# An antibody Fv against a bacterial single-stranded DNA-binding protein

The binder covers a patch of beta strands and neighbouring loops on a bacterial single-stranded DNA-binding protein, where charged side chains lie among tyrosines and small nonpolar residues.

Target sequence: MSYIVRTGNLASTPELRQGEHGPYTYARVIVSDRIRQEDGSYADGPAVAYDVAVSGNQATNLVDAAQMGGNIRVTFAGRYRVTEYRGEQGSRIQHEVNADEVAVSLRGQTVRVITPSTSETGD

Starting antibody Fv: VH: QVQLVQSGAEVKKPGSSVKVSCKASGYTFTNYSINWVRQAPGQGLEYLGIIYPNVGYTNYNEKFKGRVTITADKSTSTAYMELSSLRSEDTAVYYCARSFGGSLGGDRLLDVWGQGTMVTVSS VL: DVVMTQSPLSLPVTLGQPASISCRSSQSVEKWFGFTLLYWFQQRPGQSPRRLIYQVSNRDSGVPDRFSGSGSGTDFTLKISRVEAEDVGVYYCMQYYIDPYTFGQGTKLEIK

Modelled complex:
């Protein structure tokens, strides 16, 4: 089991679920790296989809952020596993992450921080 | 009032292509994926592939890789499925369906379906 | 691909009697946190498919409580406690764990 940190865009709005151990969600994050070309320009590398499991308050907050801001850019960090399965046309790879941390990226988006002690948007 | 409305029936010759449209209304198009499923006469359901309109990410069933192209136009809230090099066994009803909560689904996975589009490939 | 195998493929039932449909997956369809991605769909004659049950046992809104889902591991079951005339159609199980998502062959339920 390796550890990974990647940044990408939510493919769609994740759904919040309630489990025996608190809230959780699964989010699909699409990651494309910028690849420097021989002429100095940049191009997008292949898009890779990561299925990111998020638990606890981070799950609630991620779902809330996605609902308010749409499909946002996020950084995730966590334990990484690759599931390979074989079909008639060859193998397919599934990238799964159990996130320790999920954060809203500041690249190309602004955020407003709201703390838990600010109930009903007091002063 | 959530709806997926598909384009009308088509009759095609072997070797040609068909492009089926799926117009979404009543929800935020970019918050959901669009999935394509087909059903040959008297047969079961067969999954073709998916698009996440917000980011343009697609994934195809390998059986159809190279012949299927799925696209989306965010400005018209419309998804398209194009199947090329048609054969008689491609005669089927083609459905679009939406999913919420990313690839992992939830209570809104394939929850709304289009009415279907009959594509007949006459030999 | 994950293979979904349904049994029986044809199910004639007397009105008011129970019906049971089995679905077996070729491998586990469970994500982290014990989240099992197994779904049931109904297709009435001449209509688009309709989701009945999500994640093994959760009924969709508007689905009568005579429908129930159960199972674990690779073995899953859809039950109808008392079959009604409107239940005629084809029933499919589906896995949503690994692309490509796959359906069972279908079970055609008919009133005899």
């Amino acid at each position: 089991m390796s550890y990974i940190v990647r940044t990408g865009n939510l493919a769609s709005t994740p759904e919040l679920r309630q489990g025996e151990h608190g809230p959780y969600t699964y989010a699909r994050v699409i990651v494309s790296d910028r690849i420097r070309q021989e002429d100095g320009s940049y191009a997008d590398g292949p898009a890779v989809a990561y299925d990111v499991a998020v638990s606890g308050n981070q799950a609630t907050n991620l779902v809330d952020a996605a609902q308010m801001g749409g499909n946002i850019r996020v950084t995730f960090a966590g334990r990484y596993r690759v599931t390979e399965y074989r079909g008639e046309q060859g193998s397919r790879i599934q990238h799964e992450v159990n996130a320790d941390e999920v954060a809203v990226s500041l690249r190309g988006q602004t955020v407003r921080v709201i703390t838990p002690s600010t109930s009903e948007t007091g002063d | 009032q959530v709806q997926l409305v598909q384009s009308g029936a088509e009759v095609k010759k072997p070797g040609s292509s068909v492009k089926v449209s799926c117009k979404a209304s009543g929800y935020t198009f970019t918050n959901y994926s669009i999935n394509w499923v087909r059903q040959a006469p008297g047969q079961g359901l067969e999954y073709l592939g998916i698009i996440y309109p917000n980011v343009g990410y697609t994934n195809y069933n390998e059986k159809f890789k190279g012949r299927v192209t799925i696209t989306a136009d965010k400005s018209t809230s419309t998804a398209y499925m194009e199947l090329s090099s048609l054969r008689s066994e491609d005669t089927a009803v083609y459905y679009c369906a939406r999913s919420f909560g990313g690839s992992l689904g939830g209570d809104r996975l394939l929850d709304v379906w289009g009415q279907g589009t009959m594509v007949t490939v006459s030999s | 691909d994950v293979v979904m195998t349904q049994s029986p493929l044809s199910l004639p039932v007397t009105l008011g009697q129970p019906a049971s449909i089995s679905c077996r997956s070729s491998q586990s369809v469970e994500k982290w946190f014990g989240f099992t991605l197994l779904y049931w769909f109904q297709q009435r004659p001449g209509q688009s498919p309709r989701r009945l049950i999500y994640q093994v046992s959760n009924r969709d809104s508007g689905v009568p409580d005579r429908f129930s889902g159960s199972g674990s591991g690779t073995d899953f079951t859809l039950k109808i406690s008392r079959v009604e005339a409107e239940d005629v159609g084809v029933y499919y199980c589906m896995q949503y764990y690994i692309d490509p998502y796959t359906f069972g062959q279908g079970t055609k339920l008919e009133i005899k």

Binder residues are marked HC (heavy chain) or LC (light chain) and numbered sequentially along each chain; unmarked residues belong to the target. All structures and changes in binding here come from computation, not measurement.

## Step 1

HC S99 has no steady target contact, HC L104 rests on Y26, and LC I98 lies against Y85. Do the swaps HC S99G, HC L104A and LC I98V impair binding?

No; predicted binding is left intact, and the starting design stays. HC A104 still reaches Y26, LC V98 touches Q94 instead of Y85, and LC Y97 gains hydrogen bonds to T83 and E96. These contacts may offset the lost bulk.

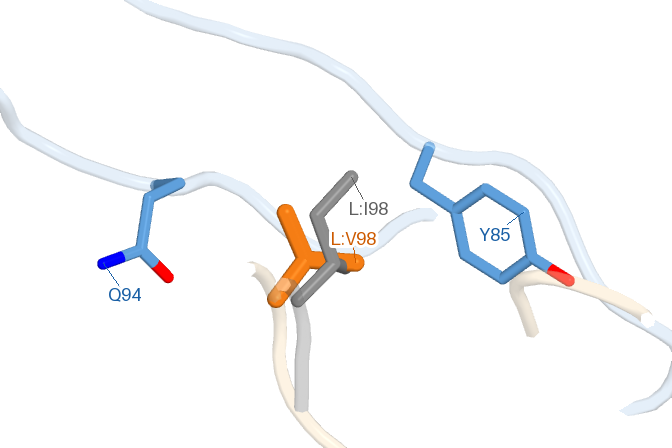
LC I98V beside Y85 and Q94, with the old side chain gray, the new one orange and target residues blue. These views use one predicted model apiece and draw its polar contacts as dashes; only those that persist from model to model count as bonds in the text.

## Step 2

HC G106 in CDR-H3 grazes E15 and R17, while LC Y101 in CDR-L3 just reaches R28. Are HC G106R and LC Y101W deleterious to binding?

Yes, the pair is predicted to be deleterious and is dropped. HC R106 lies against E15, LC W101 gets little hold on R28, and LC F33 loses contact with Y26. Added bulk may disturb the loops, though either swap could be responsible.

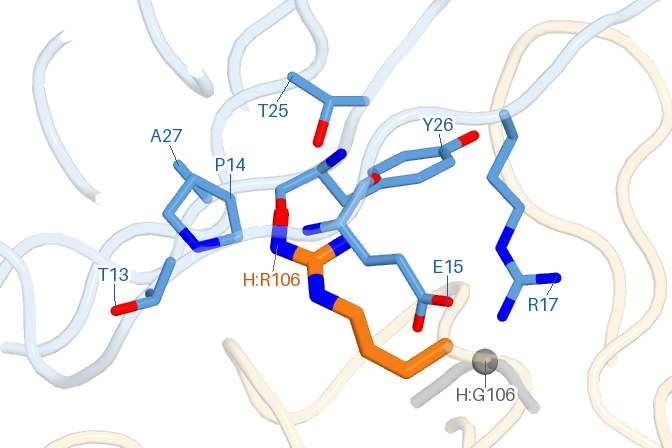
HC G106R with E15, R17 and Y26.

## Step 3

HC V55 touches A11 and I30, and HC F100 touches T13 and E15. LC W32 sits among M1, R81, V97 and N98, with a backbone hydrogen bond to Y26. Are HC V55F, HC F100W and LC W32T tolerated without loss of affinity?

No, predicted affinity falls sharply, and none is kept. The binder can no longer be placed reliably on the target. Removing the well-connected tryptophan is a plausible cause, but so is crowding from the two enlarged side chains.

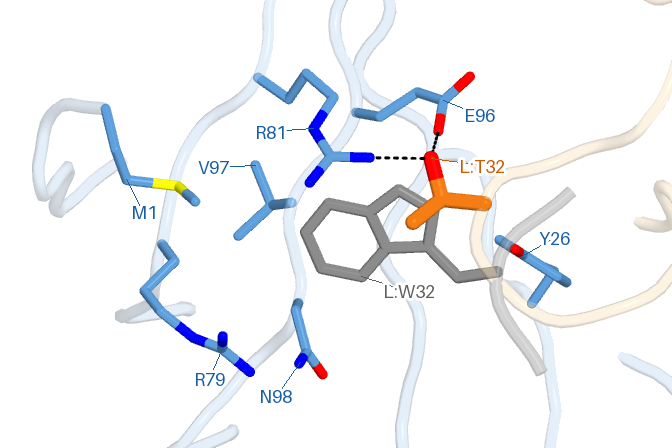
LC W32T with M1, Y26, R81, V97 and N98.

## Step 4

HC G106 has no side chain and only skims E15 and R17. Gain, loss or no change from HC G106Y alone?

A predicted loss, so glycine stays. The tyrosine meets E15, R17 and Y26 and hydrogen-bonds to the Y26 backbone, so its contacts do not explain the result. With arginine also part of a losing pair, the loop may need glycine's flexibility or small size.

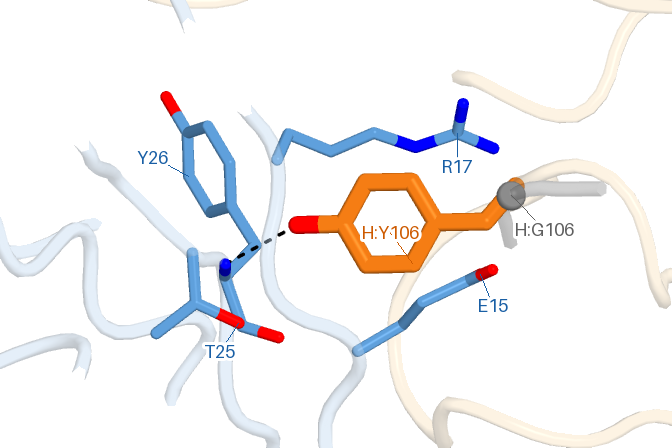
HC G106Y with E15, R17, T25 and Y26.

## Step 5

HC G101 shares a backbone-to-backbone hydrogen bond with T13, HC L104 touches Y26, and LC W32 nestles against M1, R81, V97 and N98. Do HC G101W, HC L104Q and LC W32Q impair binding?

Yes, modelled binding is severely impaired, and all three are discarded. No dependable bound arrangement emerges. As in step 3, LC W32 is replaced, which suggests that its ring matters, although neither step isolates it.

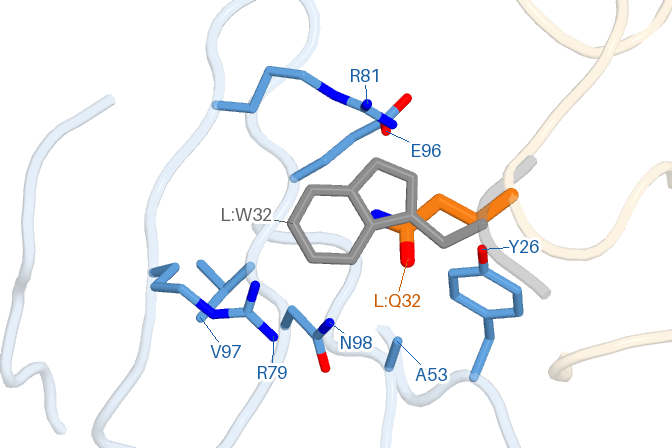
LC W32Q with Y26, R81, V97 and N98.

## Step 6

HC S103 in CDR-H3 leans on R28 and hydrogen-bonds to D51. Is HC S103H deleterious to binding?

No, it is computed to be neutral, and serine remains. Histidine touches both residues and hydrogen-bonds to R28 instead, apparently trading one polar interaction for another of similar worth.

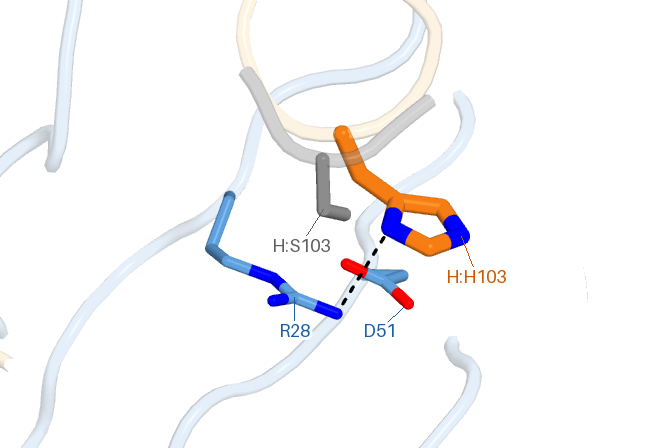
HC S103H with R28 and D51.

## Step 7

HC N54 in CDR-H2 rests against N71, and LC D99 in CDR-L3 hardly reaches R92. Are HC N54L and LC D99E tolerated without loss of affinity?

Yes, and predicted affinity even improves, making this the best design so far. HC L54 keeps the N71 contact, while LC E99 forms a salt bridge with R28. Glutamate's extra methylene probably brings its charge within reach, but the leucine may contribute too.

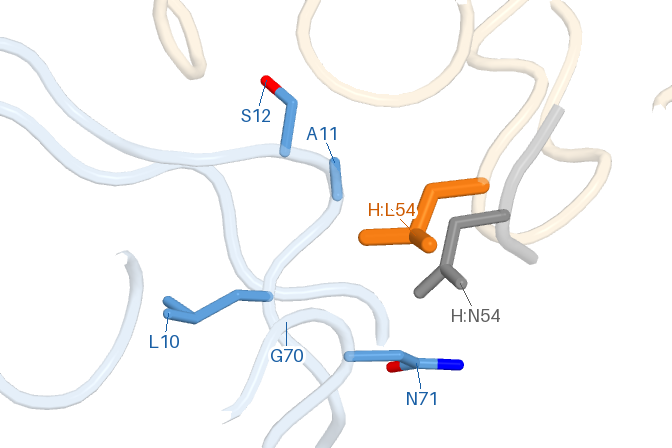
HC N54L with A11, S12, G70 and N71.

## Step 8

LC K31 in CDR-L1 lies along Y26 and E96 and forms salt bridges with D51 and E96. Gain, loss or no change from LC K31S?

A predicted gain, and the swap is carried forward. Serine only brushes R81 and E96, and the salt bridges disappear, as do backbone hydrogen bonds from HC G101 and LC W32. However, HC L104 now reaches D51, HC L54 meets S12, and the HC G105 backbone bonds to R17. Lysine may have crowded CDR-H3, or cost more to strip of water than its bridges repaid.

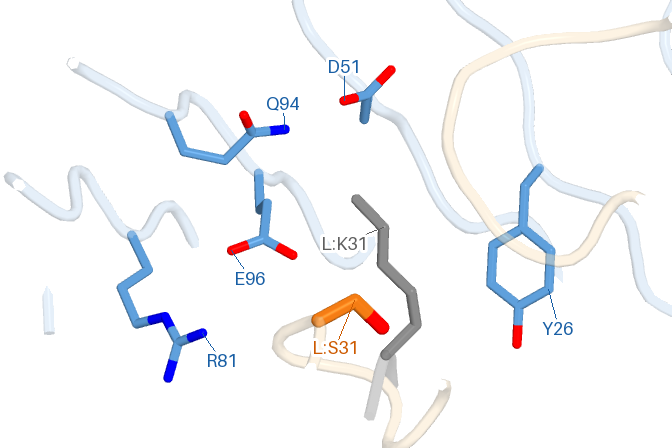
LC K31S with Y26, D51, R81 and E96.

## Step 9

HC Y57 in CDR-H2 covers the nonpolar patch of I30, A47 and A49. Does HC Y57V impair binding?

Yes, binding is expected to suffer, so tyrosine stays. Valine keeps I30 and A47 but misses A49, and the bridge from LC E99 to R28 is lost. The patch seems to need a broader side chain.

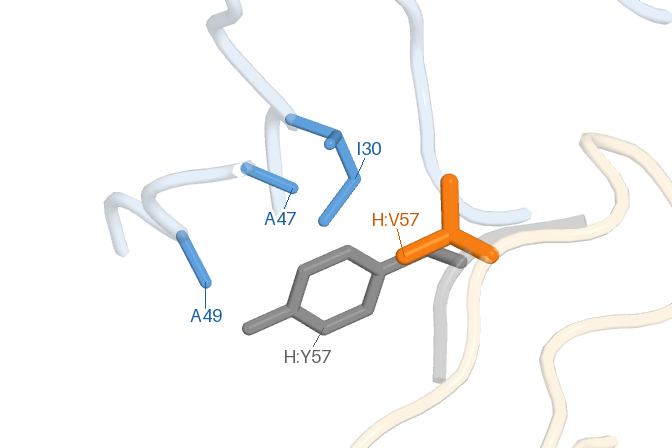
HC Y57V with I30, A47 and A49.

## Step 10

In the best design so far, HC F100 lies against P14 and E15, and LC F35 against Y26. Are HC F100R and LC F35I deleterious to binding?

No; the pair is predicted to be advantageous and is kept. HC R100 touches E15 and hydrogen-bonds to the T13 backbone, LC I35 still meets Y26, and HC D107 gains a salt bridge with R17. A positive hydrogen-bond donor plausibly suits this acidic target loop, though arginine is not tested alone.

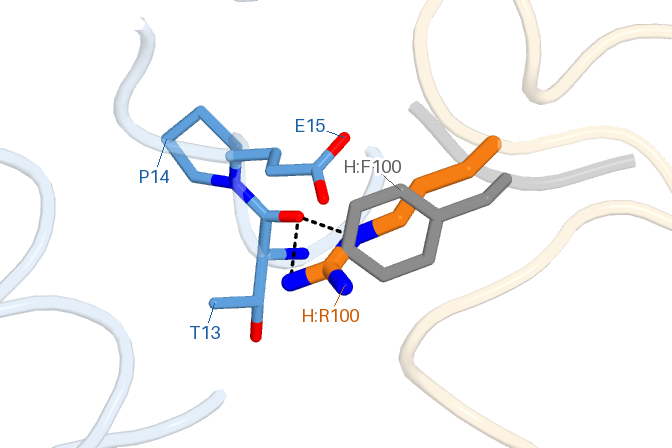
HC F100R with T13, P14 and E15.

## Step 11

HC G102 grazes R28 and D51, LC Q27 touches Y85, and LC Y96 has no lasting target contact. Are HC G102T, LC Q27F and LC Y96G tolerated without loss of affinity?

Yes, and computed affinity rises, so all three join the best design so far. HC T102 settles against Y26, A27, R28 and D51, while LC F27 spans T83 and Y85. Nearby, HC S103 bonds to D51 and HC L104 adds D51 and V52. A closer fit on the strands may explain the gain, but no single swap can claim it.

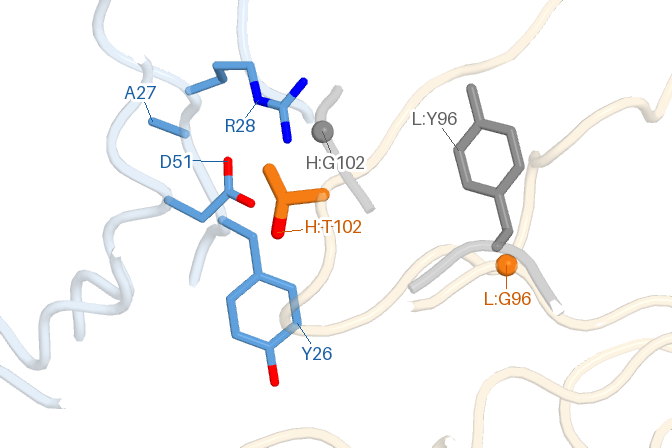
HC G102T and LC Y96G with Y26, A27, R28 and D51.

## Step 12

HC N31 in CDR-H1 hydrogen-bonds to T13, and HC Y57 covers I30, A47 and A49. Gain, loss or no change from HC N31Q with HC Y57P?

A loss in predicted binding; neither is kept. HC Q31 touches T13 without the hydrogen bond, and HC P57 has no steady hold on the target. Uncovering the nonpolar patch probably hurts, consistent with step 9, and the missing bond may add to the cost.

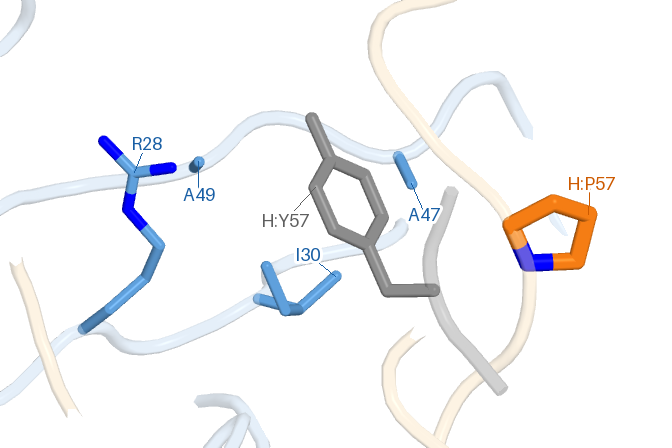
HC Y57P with R28, I30, A47 and A49.

## Step 13

HC T102 in CDR-H3 contacts Y26, A27, R28 and D51. Does HC T102E impair binding?

No; modelled binding is left intact, and threonine stays. Of those contacts, glutamate retains only R28. Attraction to that arginine might compensate, or threonine's wider packing may matter less than it appears to.

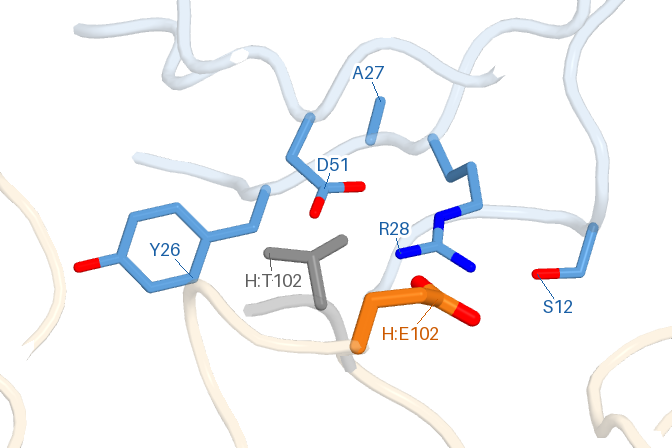
HC T102E with Y26, A27, R28 and D51.

## Step 14

HC L54 touches A11, S12, G70 and N71, while LC I35 now only skims Y26. Are HC L54Q and LC I35F deleterious to binding?

No, together they are predicted to be neutral, and the best design so far stands. HC Q54 keeps only G70 and N71, while LC F35 rests more fully on Y26. The effects may cancel, or both positions may be permissive.

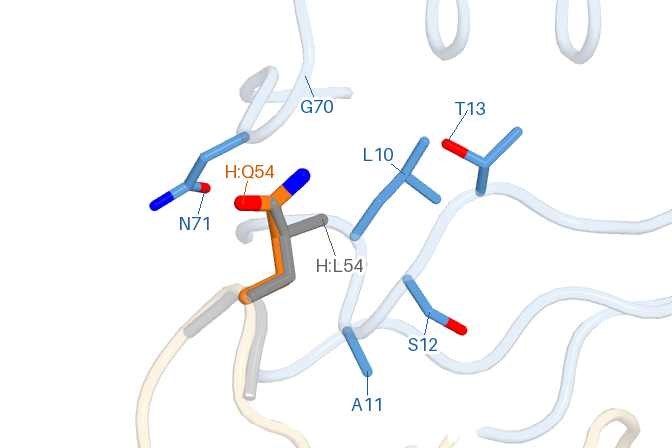
HC L54Q with A11, S12, G70 and N71.

## Step 15

HC L104 sits among Y26, D51, V52, A53 and E96, and LC P100 touches R92. Are HC L104F and LC P100L tolerated without loss of affinity?

Yes, with predicted affinity about unchanged, so neither is adopted. HC F104 keeps those neighbours and adds V97, and LC L100 still meets R92. Since alanine at HC 104 also belongs to a neutral set, size there seems flexible.

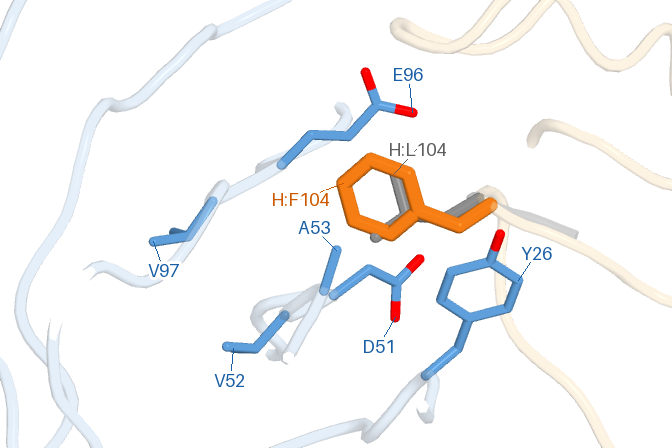
HC L104F with Y26, D51, V52, A53, E96 and V97.

## The best design and what the target wants

The design from step 11 is best overall and is predicted to bind far better than the start. It carries HC N54L, HC F100R, HC G102T, LC Q27F, LC K31S, LC F35I, LC Y96G and LC D99E.

Its sequence: VH: QVQLVQSGAEVKKPGSSVKVSCKASGYTFTNYSINWVRQAPGQGLEYLGIIYPLVGYTNYNEKFKGRVTITADKSTSTAYMELSSLRSEDTAVYYCARSRGTSLGGDRLLDVWGQGTMVTVSS VL: DVVMTQSPLSLPVTLGQPASISCRSSFSVESWFGITLLYWFQQRPGQSPRRLIYQVSNRDSGVPDRFSGSGSGTDFTLKISRVEAEDVGVYYCMQGYIEPYTFGQGTKLEIK

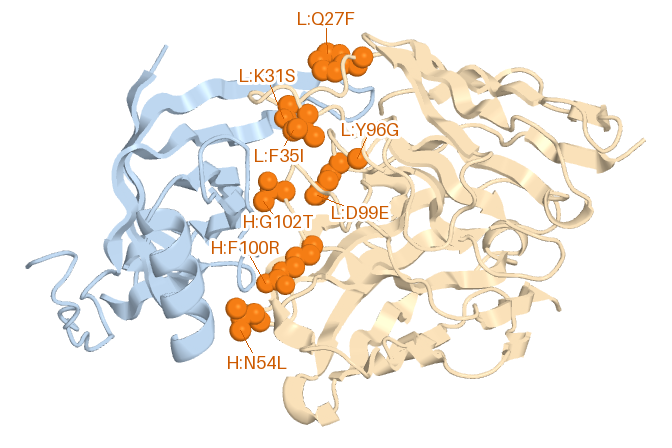
The whole final complex, with the target pale blue, the binder pale orange and side chains that differ from the start as orange spheres.

The predictions favor broad aromatic rings at two sites: HC Y57 over I30, A47 and A49, and probably LC W32 against R79 to R81 and E96 to N98. Between them, HC T102, HC S103 and HC L104 cover the strands around Y26, R28 and D51, with some latitude in side chain. Small residues are preferred nearby, namely serine over lysine at LC 31 and glycine at HC 106.

On the evidence of grouped swaps, the predictions also favor a long acidic side chain at LC 99 facing R28, a positive hydrogen-bond donor at HC 100 beside T13 to E15, and an aromatic ring at LC 27 against T83 and Y85.

They argue against valine or proline at HC 57, bulk at HC 106, and combinations that replace LC W32 with a smaller polar residue. Extra contacts or salt bridges alone do not ensure better predicted binding to this surface.